# Nanobody mutations at the interface with an Araneoidea short-chain dehydrogenase

Target, a short-chain dehydrogenase from Araneoidea (possibly a single domain): MAKFLGKVALITGASSGIGAGTAALFASLGCNLSLTGRNSQNLDKVIKDCKKAAGIDNNIFKVIGDVSKESDMKKILESTLNHFGKLDILATL

Starting nanobody, numbered sequentially along the chain: QVQLQESGGGSVQPGGSLTLSCAASGYTSNIELMGWFRQAPGKENEGVAAIDVDDGSTTYADSVKGRFTISRDNAKDTVYLRMNSLKPEDTAIYYCASLNEIPGVPLLALYWGQGTQVTVSS

Predicted starting complex, target first:
């Protein structure tokens, strides 16, 4: 599991049930996260859960967007790359 | 691309045991991590257990530590979830997932199985 420490994971649909569980898993593995979804308040709840799961102060970035729109997906990827400088893991629903 | 098939779900009484299997087929040489998630009615999806394909290290949700064991058979590209001391709150659809390298790019992608039902009740 140590090979995942510090990796950057982009989780789409992160405010949904399966996306939230995915985000929490990668947080527990020591990943930094880019979480995207359409509802900012729901994402804030997921971020809180991910911080608890990580047990460390990992870097979690929130990006609002609709991944079914190509222009939004491009902006989400750009924002993730601008914030972290890389992308290692893509978890799409 | 990889295909994941879960099996071994069913109904058991509290305190019982059950073993789930997840067979990976298709493009399997690029798997980095395999694991189990579960979705109970009215609850958030939860990561249950994961195993690192390279070094065999494992991680577990706190709710299942000491009761569940994940293992892997490299020869068959199959992971198992041995579930002991089952409780009604373990009732869920259990999903296998794999994290795979994408050919030609330095990026990992997550893939999902279809799910298998586990029911723990009297």
């Amino acid at each position: 599991m140590a090979k995942f420490l510090g990796k950057v994971a982009l989780i789409t649909g992160a405010s949904s049930g399966i996306g939230a569980g995915t985000a929490a898993l990668f947080a527990s593995l020591g990943c930094n996260l880019s979480l995207t979804g359409r509802n900012s308040q729901n994402l804030d709840k997921v971020i809180k859960d991910c911080k608890k799961a990580a047990g460390i102060d990992n870097n979690i970035f929130k990006v609002i967007g609709d991944v079914s729109k190509e222009s939004d997906m491009k902006k989400i990827l750009e924002s993730t790359l601008n914030h972290f400088g890389k992308l290692d893991i893509l978890a799409t629903l | 691309q990889v295909q994941l098939q879960e099996s071994g779900g069913g109904s058991v009484q509290p305190g019982g045991s059950l073993t789930l299997s997840c067979a990976a087929s298709g493009y399997t040489s690029n798997i980095e991590l395999m694991g189990w998630f579960r979705q109970a009615p009215g609850k958030e999806n939860e990561g249950v257990a994961a195993i690192d394909v390279d070094d065999g290290s494992t991680t577990y949700a706190d709710s299942v530590k000491g009761r569940f064991t994940i293992s892997r058979d490299n020869a068959k590209d199959t992971v198992y979830l041995r579930m002991n001391s089952l409780k009604p709150e373990d009732t869920a659809i259990y999903y296998c997932a794999s994290l795979n390298e994408i050919p030609g790019v330095p990026l990992l992608a997550l893939y999902w199985g279809q799910g298998t039902q586990v029911t723990v009740s009297s």

All structures here are models, and the effects on binding are computed from their interfaces rather than measured.

## Round 1: D52S, D54N, D55R, T58S

Mutating the nanobody's CDR2 with D52S, D54N, D55R and T58S is predicted to impair binding severely. In the starting design, D52 and D54 form salt bridges with target K3, while D55 and T58 only graze target M1. The variant cannot be placed reliably, but removing acids and adding an arginine near a lysine is plausibly unfavorable. The starting design remains the reference.

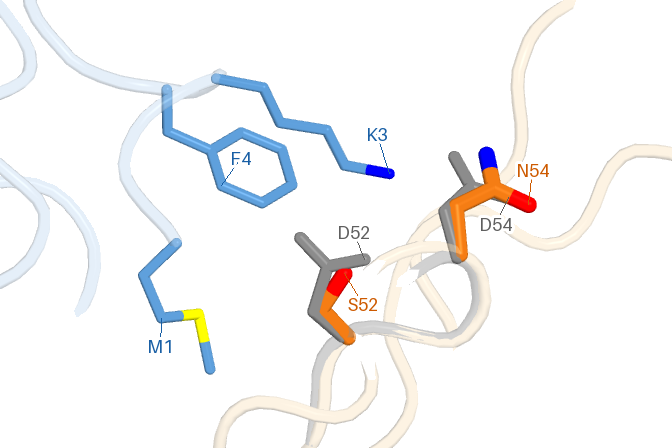
D52S and D54N overlaid on the earlier pose near target M1, K3 and F4, with old side chains gray, new ones orange and target residues blue. These views use one predicted model apiece and draw its polar contacts as dashes; the text counts only contacts that most of the models share.

## Round 2: L108M, A109L

With L108M and A109L in CDR3, predicted binding is stronger. M108 keeps the backbone hydrogen bonds to target D88 and L90 and the contact with I89, and also reaches target F4 and K7. L109 rests against target L90, which alanine hardly reached. Either mutation could help by burying more nonpolar surface, and both enter the reference.

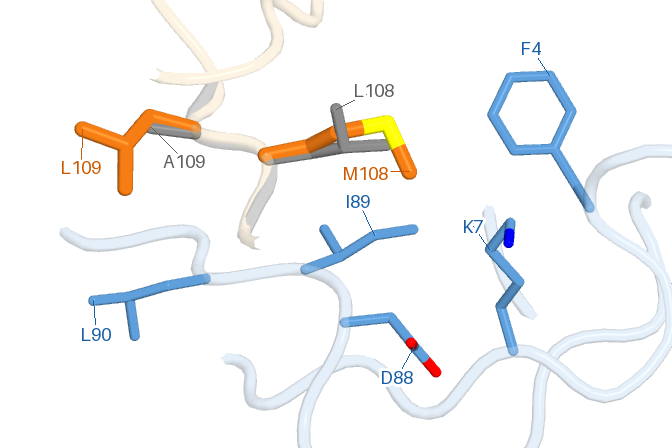
L108M and A109L beside target F4, K7, D88, I89 and L90.

## Round 3: L33G, D52I, L99Y, L109F

The combination of L33G, D52I, L99Y and L109F is expected to hurt badly, and it yields no dependable model of the complex. Glycine removes the CDR1 side chain that covered target M1 and F4, and isoleucine cannot pair with target K3. In CDR3, aromatic rings replace the leucines lying against target F4, F26 and I89 (L99) and target L90 (L109). The causes cannot be separated, and the reference stands.

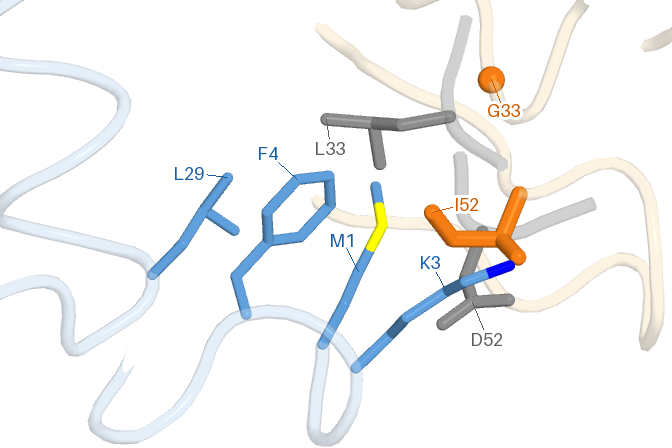
D52I and L33G near target M1, K3, F4 and L29.

## Round 4: P106N

P106N, in CDR3, is predicted to improve binding. Proline and asparagine both make only glancing contact with target L87 and D88, so the contacts do not explain the gain. Releasing the proline's backbone constraint may let the following residues settle along the target strand. N106 is carried forward.

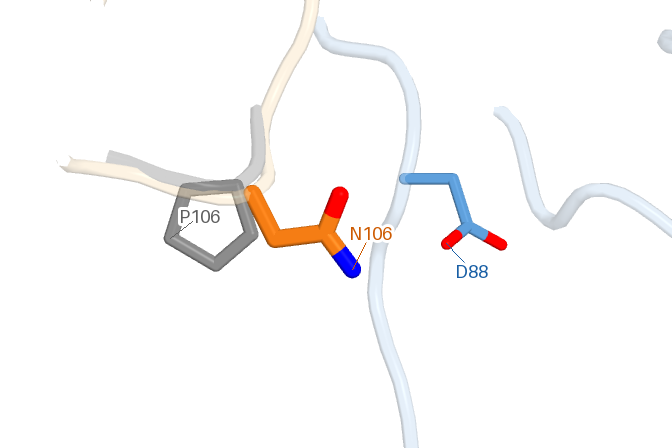
P106N next to target D88.

## Round 5: S57A, L109Q

The variant carrying S57A and L109Q is predicted to bind worse. Alanine lacks the hydroxyl through which S57 bonded to the backbone of target M1, and the nanobody's D52 loses its bond to that backbone too. Polar Q109 only skims target L90 and T92, whereas leucine sat firmly against L90. Either loss could be responsible, and neither mutation is kept.

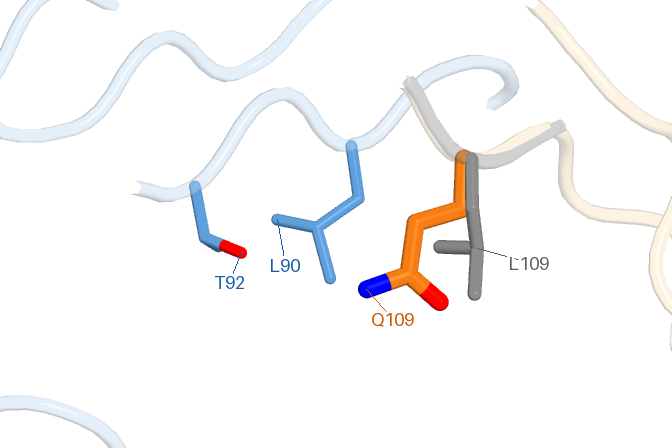
L109Q near target L90 and T92.

## Round 6: T59R, L110G

Predicted binding is much weaker with T59R in CDR2 and L110G in CDR3. R59 still touches target M1, and adds contact with target L29 and a hydrogen bond to the backbone of S28. G110 keeps the backbone bond to target L90 but has no side chain to cover F26 and A91. That lost packing is a likely cause, although the arginine may also contribute. The reference is unchanged.

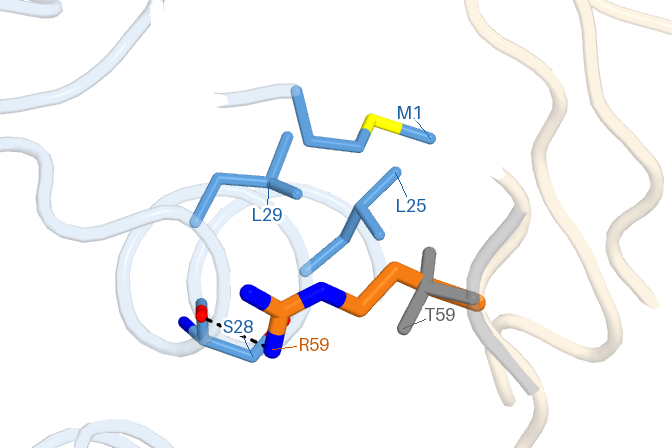
T59R among target M1, L25, S28 and L29.

## Round 7: N30G, M34D, N100A, E101D

Together, N30G and M34D in CDR1 and N100A and E101D in CDR3 are expected to help. None of these positions makes lasting contact with the target before or after, although the nanobody's L107 now settles against target L90. The benefit may come indirectly from loop shape and cannot be assigned to one mutation. All four join the reference.

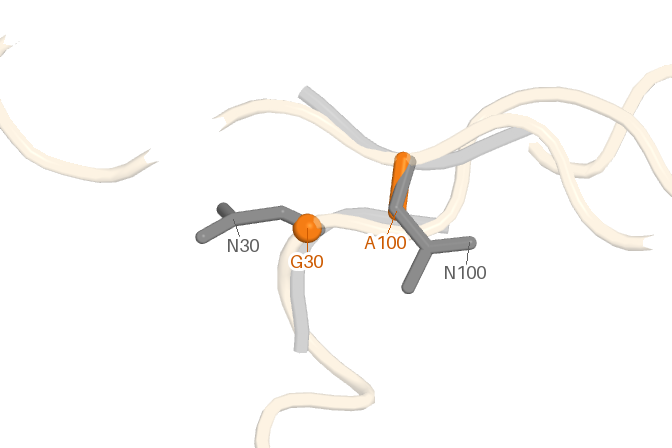
N30G and N100A, with no target residue close enough to be shown.

## Round 8: L33Q

On its own, L33Q in CDR1 is predicted to be very harmful. Glutamine still meets target F4 but no longer covers M1. The nanobody also loses the backbone hydrogen bond from E32 to target K3 and the bonds from D52 and S57 to the target M1 backbone. This suggests that leucine holds the target's N-terminus in place for the surrounding polar groups, and L33 is retained.

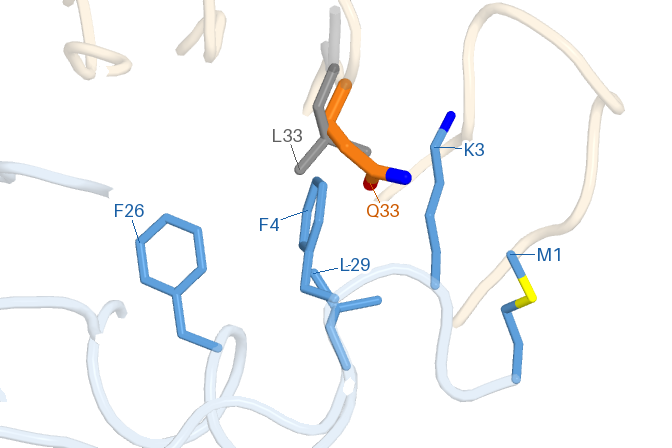
L33Q facing target M1, K3, F4, F26 and L29.

## Round 9: D54E, D55N, S57T, M108Y

Introducing D54E, D55N, S57T and M108Y makes predicted binding far weaker. Y108 preserves methionine's contacts with target K7 and I89, along with the backbone bonds. In CDR2, however, E54 misses the salt bridge with target K3, N55 loses a faint contact with target M1, and T57 does not bond to the M1 backbone. Nanobody D52 and T59 also lose contacts there, which points to CDR2 as the likelier cause. The variant is dropped.

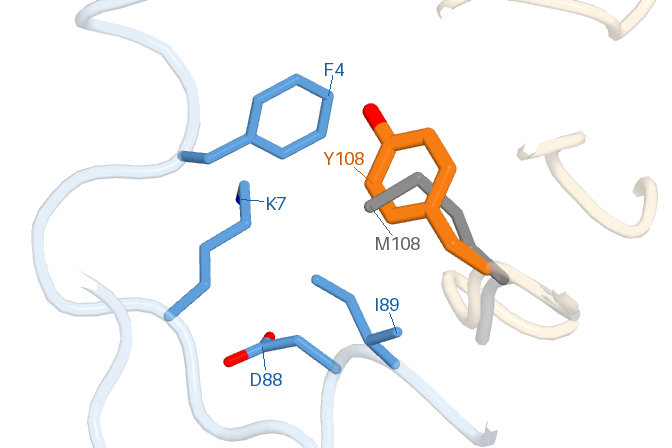
M108Y beside target F4, K7, D88 and I89.

## Round 10: A50L

A50L, in CDR2, is predicted to impair binding sharply. Alanine only brushed target M1 and L25, whereas leucine presses against both and reaches L29. Meanwhile, framework F37 loses contact with target G21 and T22, and the nanobody's D52 no longer lies against target K3. The larger side chain seems to wedge the surfaces apart, so its new contacts come at the expense of existing ones. A50 stays.

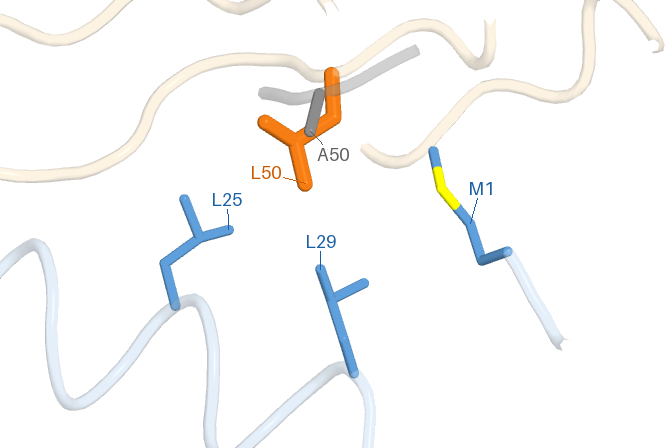
A50L against target M1, L25 and L29.

## Round 11: E32K, L33I, S57N, L110Y

The set E32K, L33I, S57N and L110Y is expected to hurt considerably. E32K puts a positive charge beside target K3 and removes the salt bridge and backbone bond to it. I33 contacts target K3 and F4 instead of M1 and F4, and N57 loses the bond to the M1 backbone. Y110 adds contact with target T22, and framework E44 gains a salt bridge with target K45, but these apparently cannot offset the losses. The reference holds.

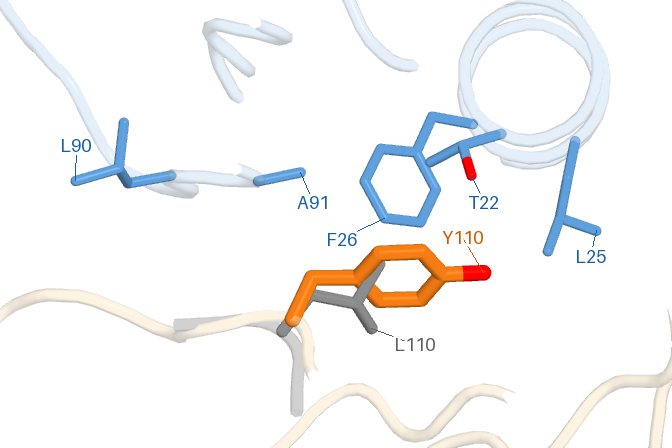
L110Y near target T22, L25, F26, L90 and A91.

## Round 12: I51V

I51V, in CDR2, is predicted to be harmless, with binding about unchanged. Both side chains are branched and nonpolar, and both lie at the fringe of target M1. The nanobody's D55 gains a hydrogen bond to the M1 backbone without evident benefit. The reference keeps I51.

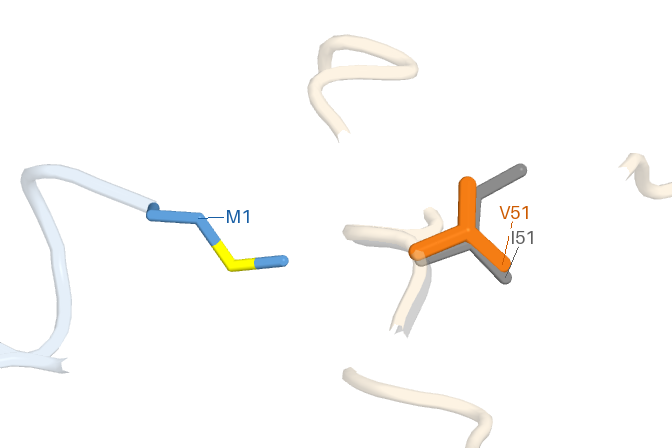
I51V near target M1.

## Round 13: I51Y, M108W, L109F, L110V

With I51Y, M108W, L109F and L110V, the nanobody is predicted to bind much worse. Y51 remains peripheral, and the mutated CDR3 residues keep their partners, with W108 also reaching target F4. The losses appear in CDR2, at the contact of D52 with target K3 and the bond from S57 to target M1. The added aromatic bulk may shift the fit, but the contacts single out no mutation. None is adopted.

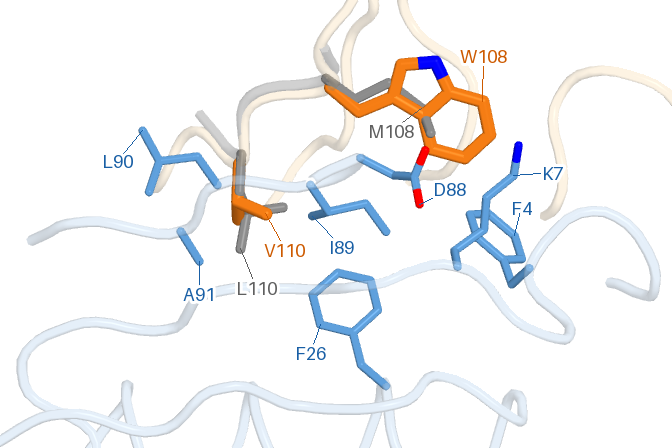
M108W and L110V alongside target F4, K7, F26 and D88 to A91.

## Round 14: I51V, D52P, D54G, L110R

Combining I51V, D52P, D54G and L110R is predicted to be strongly harmful. P52 and G54 give up the salt bridges with target K3, and nanobody L33, S57 and T59 lose hold of target M1. R110 hydrogen-bonds to target T22 and the T92 backbone, but abandons F26, A91 and the backbone bond to L90. Since I51V alone was neutral, the other mutations probably account for the decline. The reference is retained.

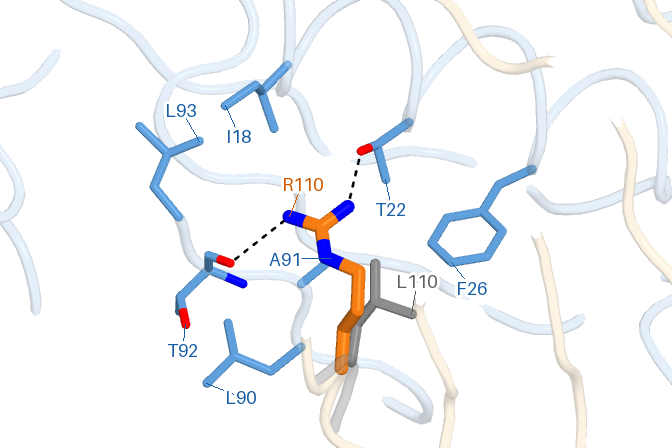
L110R among target I18, T22, F26 and L90 to L93.

## Round 15: L33F

Predicted binding is far weaker with L33F alone. The ring contacts target F4 and L29 but not M1. Nanobody E32 loses its salt bridge with target K3, and D52 and S57 lose their bonds to the target M1 backbone. Glutamine caused similar disruption, so the position appears to need leucine's shape as well as its nonpolar character. Leucine remains in the reference.

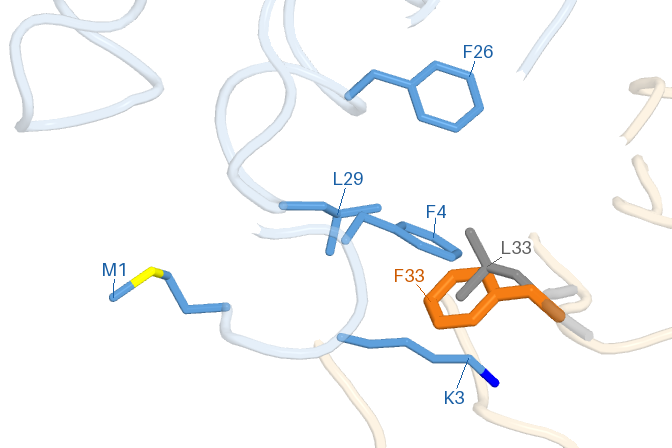
L33F facing target M1, K3, F4, F26 and L29.

## Round 16: D52P, L109I

D52P paired with L109I is expected to hurt greatly. I109 contacts target L90 as leucine did. P52, by contrast, loses the salt bridge with target K3 and the bond to target M1, and nanobody E32, L33 and S57 lose contacts with the same segment. The proline is the more probable cause, though it is not tested alone. Both mutations are discarded.

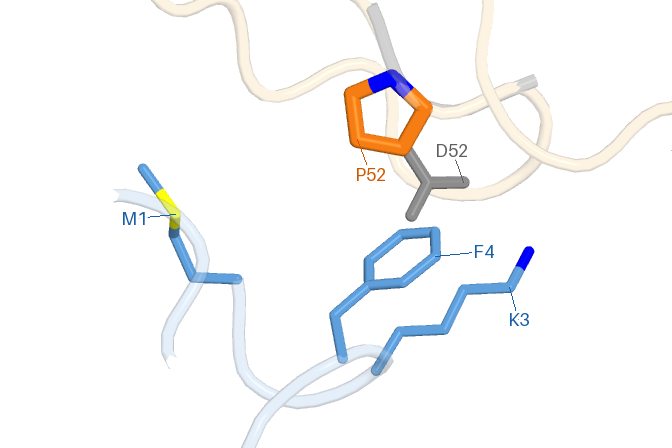
D52P near target M1, K3 and F4.

## Round 17: L33I, D52S

The L33I and D52S variant is predicted to bind far worse. As in round 11, I33 trades target M1 for K3 while keeping F4. Short, uncharged S52 scarcely reaches K3 and makes no bond to M1. Hydrogen bonds from nanobody E32 and S57 also disappear, suggesting that the contacts around the target's N-terminus depend on one another. The reference does not change.

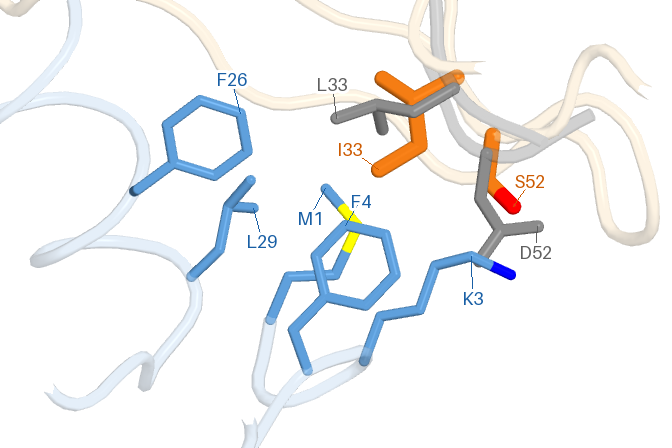
L33I and D52S around target M1, K3, F4, F26 and L29.

## Round 18: D52Q, L110Y

D52Q with L110Y is predicted to impair binding. Q52 lies against target F4, giving up the salt bridge with K3 and the bond to M1, and nanobody L33 and S57 also let go of M1. Y110 keeps leucine's contacts, hydrogen-bonds to target T22 and reaches L93. These additions may explain why the decline is smaller than in other variants lacking D52, but tyrosine is never tested alone. Neither mutation is carried forward.

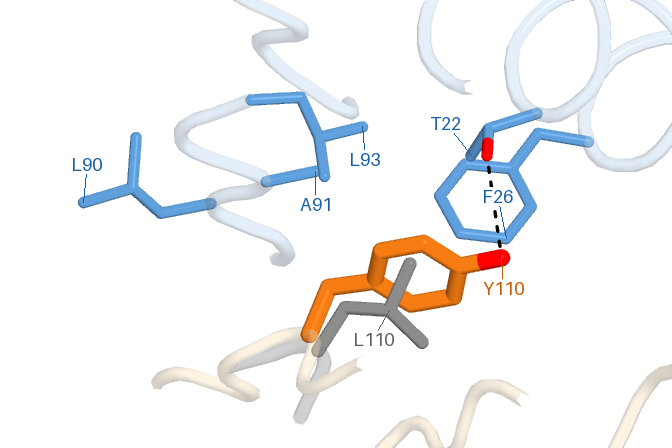
L110Y beside target T22, F26, L90, A91 and L93.

## Round 19: A50S, D54E, N106T, L107I

Taken together, A50S, D54E, N106T and L107I are predicted to be highly harmful. S50 stays marginal to target M1 and L25, and E54 keeps the salt bridge with target K3. In CDR3, T106 loses a faint contact with target L87, and I107 no longer touches target I89. Nanobody E32 and D52 also lose hydrogen bonds to the target's N-terminal segment. Several modest changes in fit may add up, and the reference stays as it is.

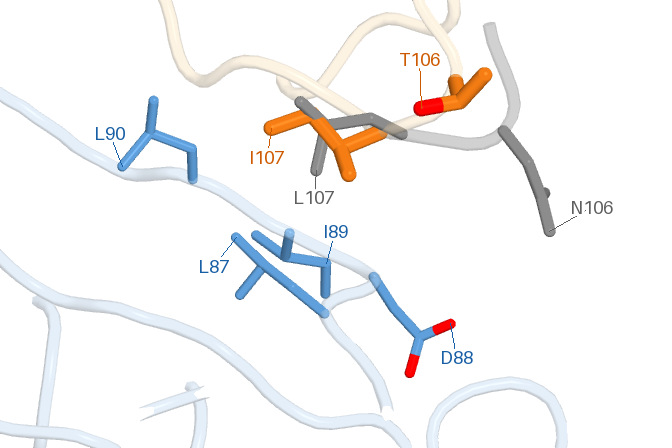
L107I and N106T along target L87, D88, I89 and L90.

## Final design and what the predictions favor

The best design is the reference established in round 7, which carries N30G, M34D, N100A, E101D, P106N, L108M and A109L. Its interface is modelled with confidence, and it is predicted to bind far better than the starting nanobody.

Final sequence: QVQLQESGGGSVQPGGSLTLSCAASGYTSGIELDGWFRQAPGKENEGVAAIDVDDGSTTYADSVKGRFTISRDNAKDTVYLRMNSLKPEDTAIYYCASLADIPGVNLMLLYWGQGTQVTVSS

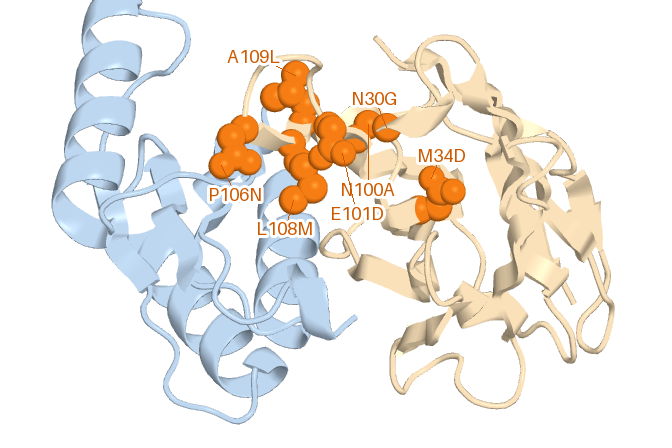
The final complex, with the target pale blue, the nanobody pale orange and side chains that differ from the start as orange spheres.

At the target's N-terminus, the predictions favor a closely fitted set of contacts. Nanobody E32, D52 and D54 surround target K3 with acidic groups, D52 and S57 bond to the backbone of target M1, and T59 rests against M1. L33 covers target M1 and F4, and neither glutamine nor phenylalanine can replace it. Every variant that changes D52 or S57 fares worse, although always with other mutations present.

Along target residues 87 to 91, the predictions favor backbone pairing supported by nonpolar CDR3 side chains. Nanobody M108 and L110 supply the backbone bonds, L107 and L109 lie against the same stretch, and L99 and L110 cover target F26. Framework F37, N45, Y95 and W112 complete the interface against target G17 to L25. Gains come from methionine and leucine together at nanobody positions 108 and 109, asparagine at 106, and a group of loop mutations outside the contact surface.

The predictions argue against removing or reversing the negative charge near target K3, enlarging nanobody A50, or changing L33. They also disfavor the variants that strip nonpolar side chains from positions 109 or 110. New contacts do not appear to pay when they displace those holding target M1 and K3.